# Substitutions in a minibinder against a BolA family transcriptional regulator

The target is a BolA family transcriptional regulator from Alphaproteobacteria.

Target sequence: MNRKAKITNILNENLDLYRCYVSDVSESHKGHSGYVKGEETHFEVFIISNDFENKNRLERHKMVNNFLKNEFLGSLHSITYKLMTVSESKKN

Starting binder sequence: GATEEEIDEFLDAAMHPSLEGLEKMLKLAKVIPEEEFWALIEFLISLGVAKHGEKVLEAYADLAEKKVGPKAREKFDALAKKVLSQ

The two are predicted to dock like this:
Amino acid sequence: MNRKAKITNILNENLDLYRCYVSDVSESHKGHSGYVKGEETHFEVFIISNDFENKNRLERHKMVNNFLKNEFLGSLHSITYKLMTVSESKKN
Amino acid sequence: GATEEEIDEFLDAAMHPSLEGLEKMLKLAKVIPEEEFWALIEFLISLGVAKHGEKVLEAYADLAEKKVGPKAREKFDALAKKVLSQ
């Protein structure tokens, strides 16, 4: 199972997902810190979940980082998160 | 309080254990709420031990003492001990 699939599964197991988009953006980080050719090292993750209600940005990141801690122990270098409630996702 | 840019820097540094990353986090000690600050320092310690070995912890603790103070070193050492016991 590749890292994109592992991340998606972990998020499904720990959050009530309204939407979840996991994108491997490792090749756009070629030559940057933590890049390893042939490995999924950099991700963009967009999550819409009401599990983020009443949590500020630091709390949301802490929560999700803890779910994904074991992935960061391998070659996962960074994730750029966008973490919203359903209500927040529908504002223009 | 912390600006959005400061929060971005803090969160990014927590995912990339190094002396440079730790220094960035330590500079934000007075603007990041204490509970979240130490929770993310603990996350950095966990990654640092896993990626670089526990030998890096003395240099990290020295930096915490130098940049913030002896009480911060005490807290850092307690968190490092907690991580190593897991």

All structures and effects on binding described here are computed by a prediction model, not measured at the bench.

## M15Q

When you put M15Q into the starting binder, predicted affinity for the target falls sharply. Met15, in the binder's first helix, rests against target Phe72. With glutamine there, the binder cannot be placed reliably, so there are no new contacts to inspect. Losing a hydrophobic partner for the ring may be costly in this background. The starting sequence remains the working design.

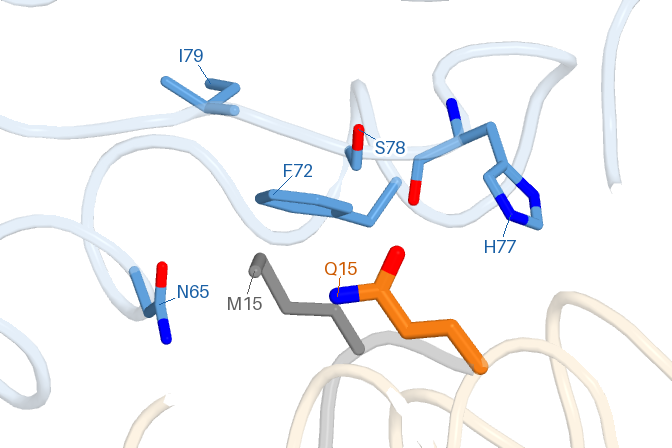
M15Q laid onto the earlier pose near target Phe72, Ser78 and Ile79, with the old side chain in gray, the new one in orange and target residues in blue. Each close-up shows one of several predicted models, with close polar atoms joined by dashes; the discussion ignores those that don't recur across predictions.

## L40Y

For predicted binding to the target, L40Y is strongly favorable. Leu40, in the binder's third helix, only grazes target Leu58 and Asn65. Tyr40 packs against target Leu58, His61 and Lys62 and hydrogen bonds to the backbone of Leu58 and Lys62. Elsewhere, binder Phe10 now reaches target Leu58, and binder Glu36 gains packing and a salt bridge with target Lys62.

The likely explanation is that the ring fills space leucine leaves open while bringing a polar group to the target's main chain. L40Y joins the working design.

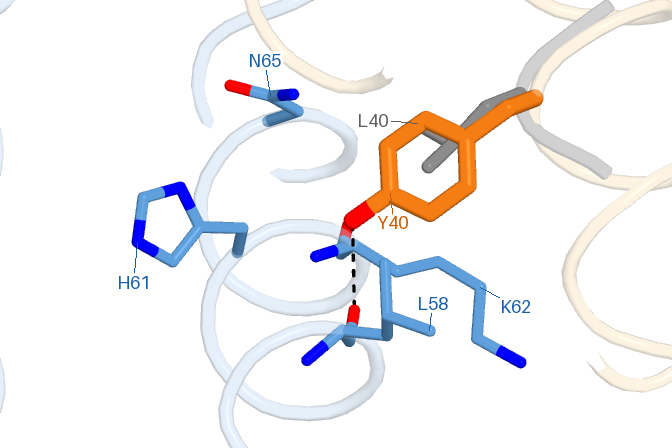
L40Y beside target Leu58, His61, Lys62 and Asn65.

## E36N/A50L

As a variant of the working design, E36N/A50L is predicted to be a much weaker binder. Binder Glu36 touches target Leu58 and pairs with Lys62, while binder Ala50 sits against target Leu73. The variant yields no dependable pose. Asparagine cannot form a salt bridge and leucine may crowd Leu73, but the pair does not tell you which matters. Neither is kept.

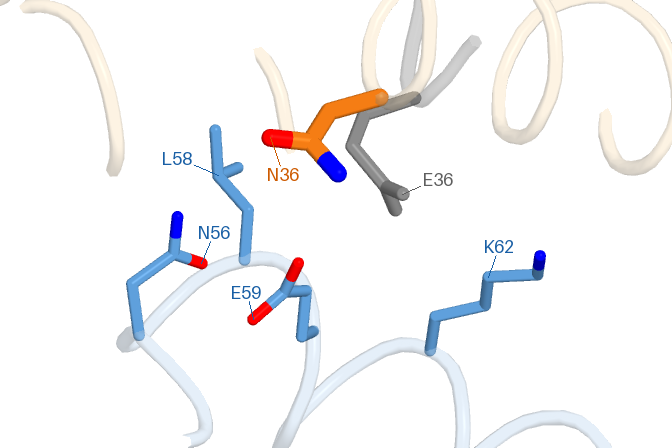
E36N near target Asn56, Leu58, Glu59 and Lys62.

## L47Y

The L47Y variant's modelled affinity, compared with that of the working design, is far lower. Leu47, in the binder's third helix, contacts target Phe72 and Leu73. Tyrosine keeps Phe72 and hydrogen bonds to target His77 but gives up Leu73, and binder Phe43 comes off target Lys69. New contacts from binder Glu35 and Ala39 to target Lys62 do not compensate. This hydrophobic patch probably fits leucine's shape better, and Leu47 stays.

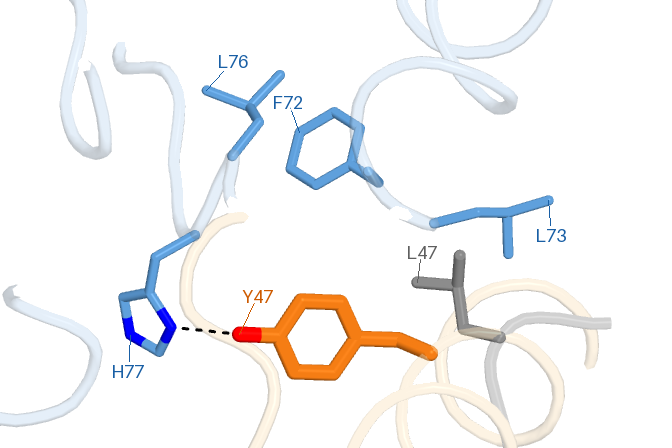
L47Y with target Phe72, Leu73, Leu76 and His77.

## L11H

Introducing L11H is expected to lower binding a great deal. Leu11, in the binder's first helix, lies against target Leu58 and His61, and with histidine the model finds no convincing placement. A flat, polar imidazole is plausibly a poor replacement for an aliphatic side chain next to Leu58. The working design keeps Leu11.

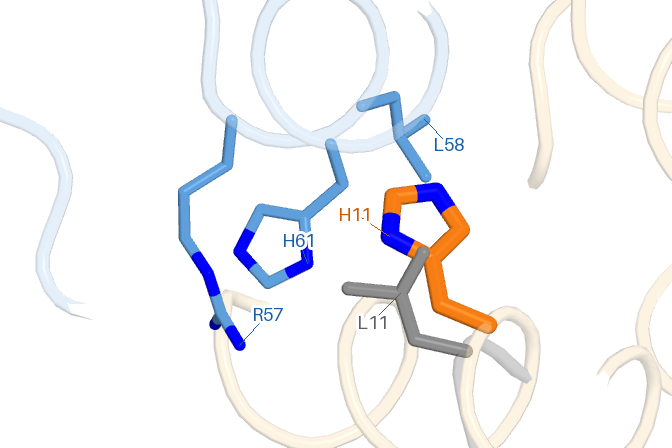
L11H laid onto the earlier pose, with target Arg57, Leu58 and His61.

## H16N/A39D

What happens to predicted binding with H16N/A39D is that it goes up. His16, in a binder loop, only brushes target His77 in the working design, and Asn16 has no lasting target contact. In the third helix, Ala39 hardly reaches target Lys62, whereas Asp39 packs against it and forms a salt bridge. Binder Met15 also picks up target Tyr81, while binder Glu36 stops packing against Lys62 but keeps its salt bridge.

The added charge pair is an appealing explanation, but neither substitution is tested alone. Both are carried forward.

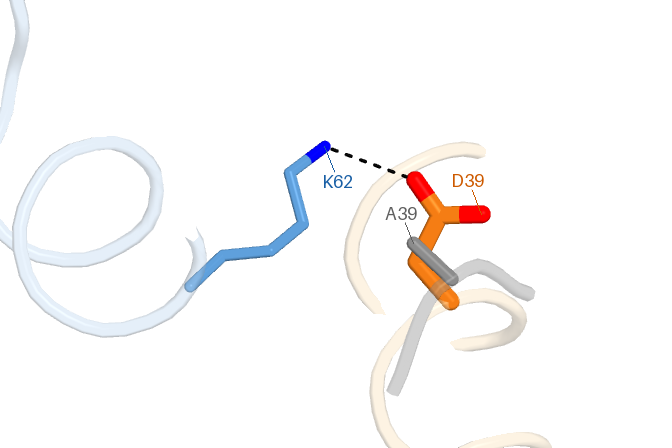
A39D beside target Lys62.

## M15Q on the H16N/A39D/L40Y background

When you put M15Q into this binder, predicted affinity rises. Met15 contacts target Phe72 and Tyr81. Gln15 keeps Phe72, trades Tyr81 for Ser78, and hydrogen bonds to the backbone of Ile79 in a target strand. Glutamine is about as long as methionine, and its amide suits an available backbone group.

The same substitution does badly in the starting sequence, so its value depends on context. The neighboring H16N may help it reach the strand, or L40Y and A39D may steady the pose, but these variants cannot distinguish the possibilities. M15Q joins the working design.

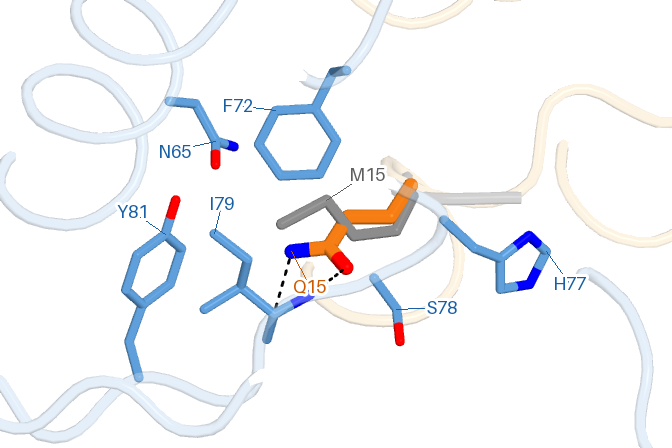
M15Q with target Phe72, Ser78, Ile79 and Tyr81.

## K51M

In the model, K51M is strongly unfavorable for binding. Lys51, in the binder's third helix, hydrogen bonds to the backbone of target Phe72, Gly74 and Leu76, where a helix runs into a loop. Met51 holds no steady contact, and binder Leu47 loses target Leu73. Lysine's ammonium group probably caps the carbonyls exposed at the helix end, which methionine cannot do. Lys51 is retained.

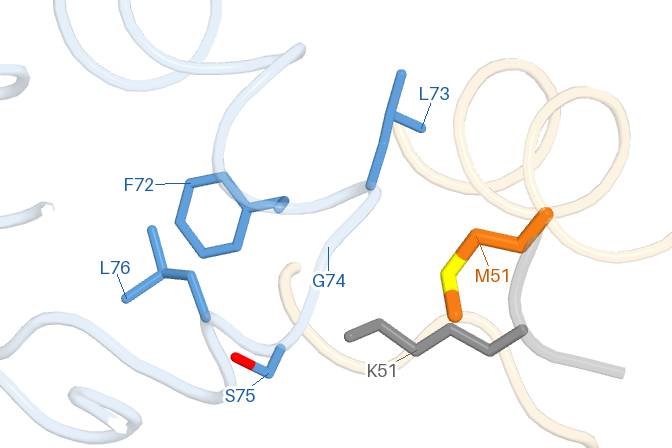
K51M beside the target stretch from Phe72 to Leu76.

## E4D

As a variant of the working design, E4D is predicted to bind about equally well. Glu4, early in the binder's first helix, forms a salt bridge with target Arg57. Asp4 preserves it and adds a hydrogen bond from its own backbone to Arg57. Either acid appears long enough for the job, and the working design keeps Glu4.

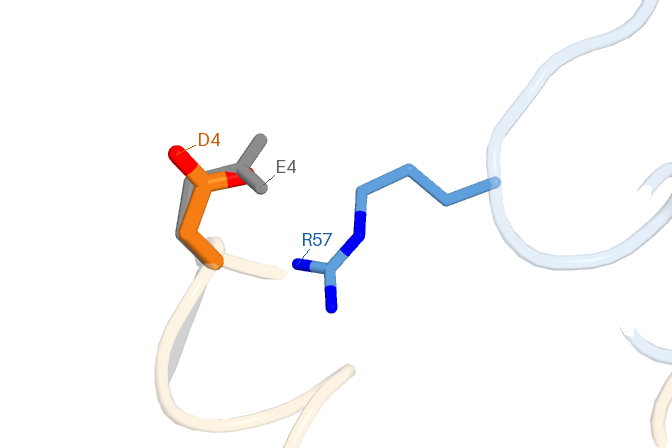
E4D beside target Arg57.

## Y40A

The Y40A variant's computed affinity is far below that of the working design. Alanine loses all of Tyr40's packing and backbone hydrogen bonding around target Leu58, His61 and Lys62. Binder Phe10 also leaves Leu58, binder Glu36 loses its salt bridge to Lys62, and binder Lys51 lets go of target Gly74. The first two of those contacts arrived with L40Y, suggesting that the tyrosine helps seat other residues too. Tyr40 stays.

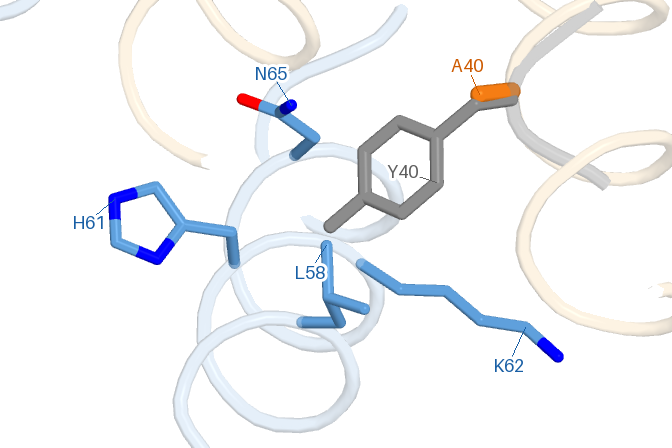
Y40A with target Leu58, His61, Lys62 and Asn65.

## E4D/A50E

Introducing E4D/A50E lowers predicted binding steeply. Binder Asp4 maintains the salt bridge to target Arg57, and binder Glu50 touches target Leu73 as alanine does, but binder Lys51 loses its hydrogen bond to the target's Leu76 backbone. Since E4D alone is neutral, the cost presumably comes from A50E or from the combination. The pair is dropped.

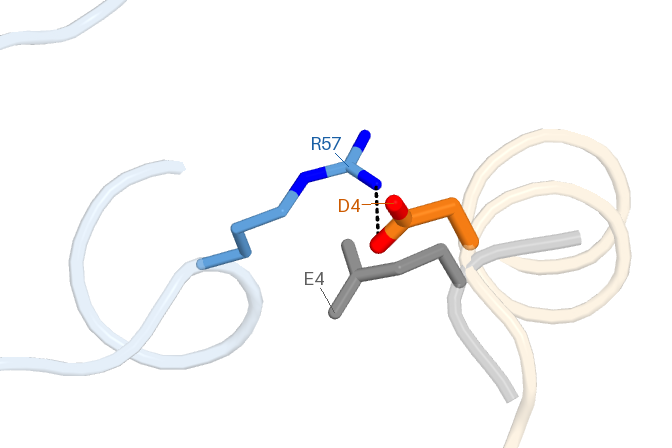
The E4D substitution of this pair, next to target Arg57.

## A50E

With A50E alone, predicted binding goes a long way down, so this substitution is enough to account for the previous result. Glu50 still meets target Leu73, and binder Asn16 and Lys51 gain contacts with target His77 and Leu73, respectively. However, binder Ile32 loses target Leu58, binder Phe43 loses target Phe72, and the salt bridge from binder Glu36 to target Lys62 breaks. A larger, charged side chain against a leucine may unsettle the rest of the interface. Ala50 is kept.

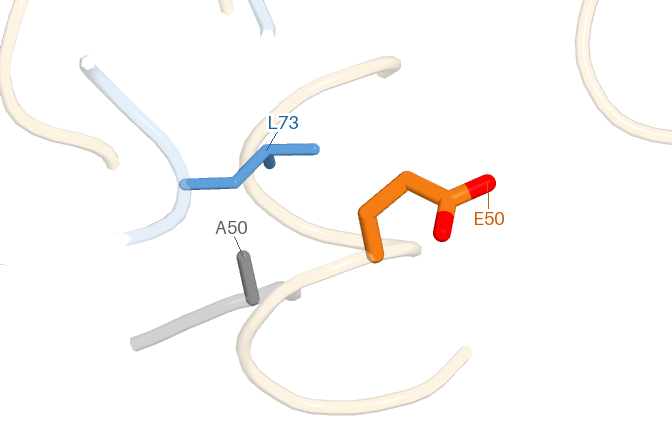
A50E beside target Leu73.

## L47V

When you put L47V into the binder, modelled affinity falls heavily. Leu47 spans target Phe72 and Leu73, but the shorter valine reaches only Phe72. Binder Gln15 rearranges, giving up Phe72 and its side-chain bond to target Ile79 for a backbone-to-backbone bond there and a hydrogen bond to target Thr80. Binder Ile32 also loses target Leu58.

Tyrosine and valine both forfeit Leu73, which suggests that position 47 needs leucine's particular reach and shape. The working design is unchanged.

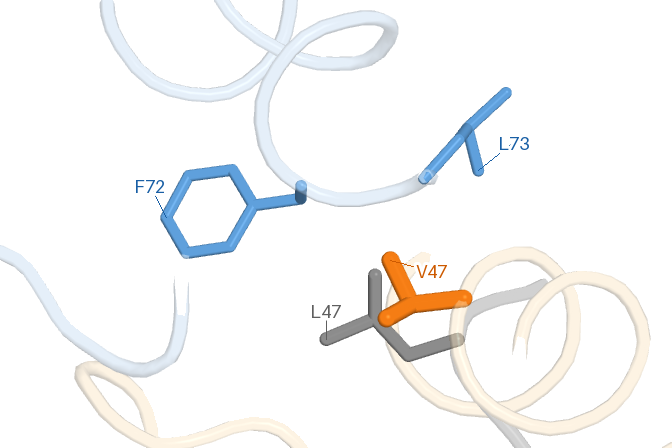
L47V with target Phe72 and Leu73.

## E36H

For predicted binding, E36H has essentially no effect. Glu36, in the binder's third helix, touches target Leu58 and pairs with Lys62, but it also sits near the negative charge of target Glu59. His36 packs against Leu58 and Glu59 without a salt bridge, and binder Ile32 loses Leu58. Reduced repulsion and new packing may offset these losses, especially with binder Asp39 still engaging Lys62. Glu36 remains in the working design.

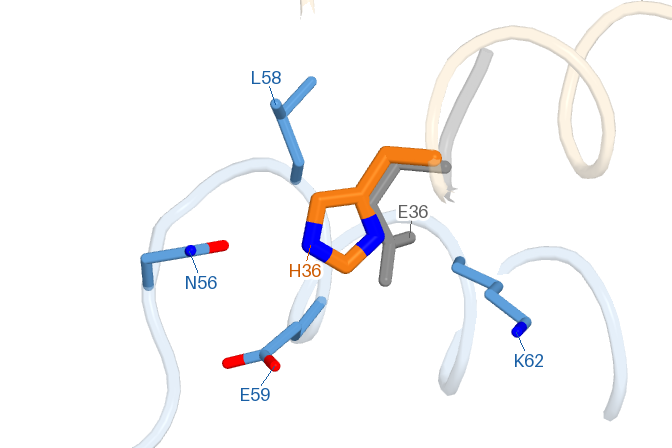
E36H near target Asn56, Leu58, Glu59 and Lys62.

## Y40E

As a variant of the working design, Y40E is expected to be a far weaker binder. Glutamate only skims target Leu58, His61, Lys62 and Asn65, without tyrosine's close packing or backbone hydrogen bonds. Binder Ile32 and Phe43 lose target Leu58 and Lys69, respectively, and binder Glu36 loses its salt bridge. Even with Lys62 nearby, a negative charge apparently cannot stand in for the phenol ring. The variant is set aside.

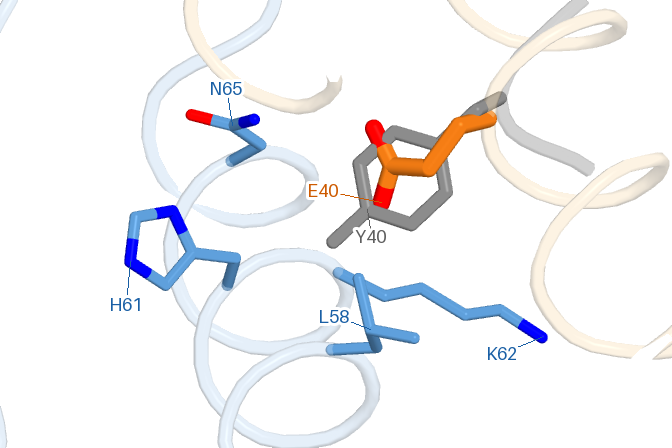
Y40E beside target Leu58, His61, Lys62 and Asn65.

## P33I

The P33I variant's predicted affinity is much lower than the working design's. Pro33, in the loop before the binder's third helix, makes only glancing contact with target Leu58, and the variant has no trustworthy pose. The contacts do not explain so large a loss. Proline's rigid backbone may help position that helix, but this is a guess. Pro33 stays.

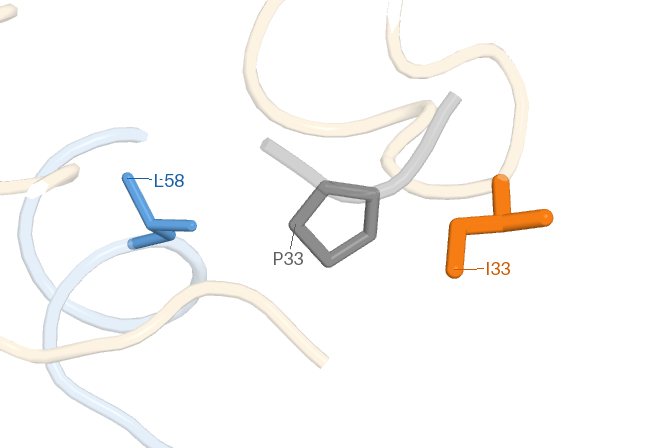
P33I laid onto the earlier pose, near target Leu58.

## A50E/K51M

Introducing A50E/K51M is predicted to lower binding severely, as each substitution does alone. The binder shifts on the target. Its residue 50 moves from target Leu73 to Lys69, and Met51 leans on target Phe72 in place of lysine's backbone hydrogen bonds.

Binder Glu4, Asp8 and Asp12 gain contacts with target Arg57, His61 and Thr80, respectively. Meanwhile binder Phe10 and Ile32 leave target Leu58, and binder Gln15 leaves Phe72. The new contacts seem a poor exchange for the old ones, and the pair is not kept.

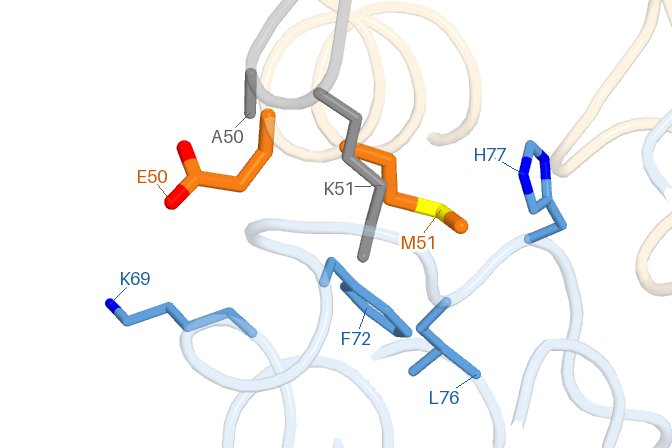
A50E/K51M with the old binder laid onto the new pose, showing target Lys69, Phe72, Leu76 and His77.

## The resulting design

The best design overall carries M15Q/H16N/A39D/L40Y. It is predicted to bind far better than the starting binder, and its interface is modelled with confidence.

Final binder sequence: GATEEEIDEFLDAAQNPSLEGLEKMLKLAKVIPEEEFWDYIEFLISLGVAKHGEKVLEAYADLAEKKVGPKAREKFDALAKKVLSQ

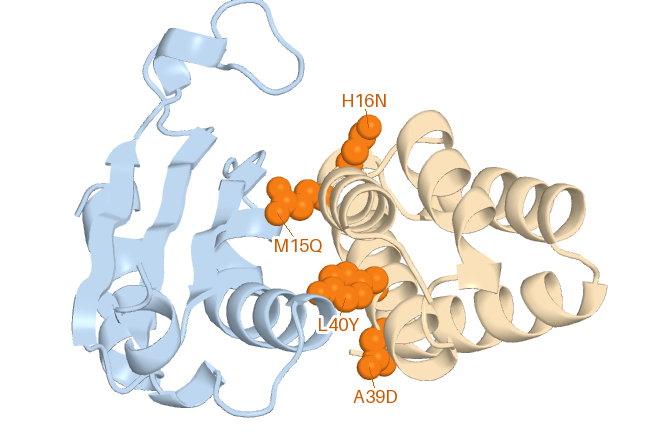
The whole final complex, with the target in pale blue, the binder in pale orange and the side chains changed by M15Q/H16N/A39D/L40Y as orange spheres.

## What this target wants from a binder

The predictions favor a binder that covers two hydrophobic patches and hydrogen bonds to the target backbone beside them. Around target Leu58 and His61, they favor tyrosine at binder position 40, far ahead of leucine, alanine or glutamate. Binder Leu11 belongs here too, with Ile7, Phe10 and Ile32 supplying further packing that is not tested by substitution.

At target Phe72 and Leu73, the preferred binder residues are leucine at 47 and a small, uncharged alanine at 50, alongside Phe43. Binder Lys51 supplies hydrogen bonds to the adjoining target backbone. Binder Gln15 does the same at target Ile79, although its benefit appears only in the background carrying the other retained substitutions.

The favored design also meets the target's positive charges with acids: binder Glu4 and Asp8 face target Arg57, and binder Glu36 and Asp39 face target Lys62. There is some latitude here, since aspartate at 4 or histidine at 36 leaves predicted binding about the same. Asp39 is supported only together with Asn16.

In the binder, the predictions argue against histidine at 11, isoleucine in place of Pro33, tyrosine or valine at 47, glutamate at 50, methionine at 51, and the E36N/A50L pair.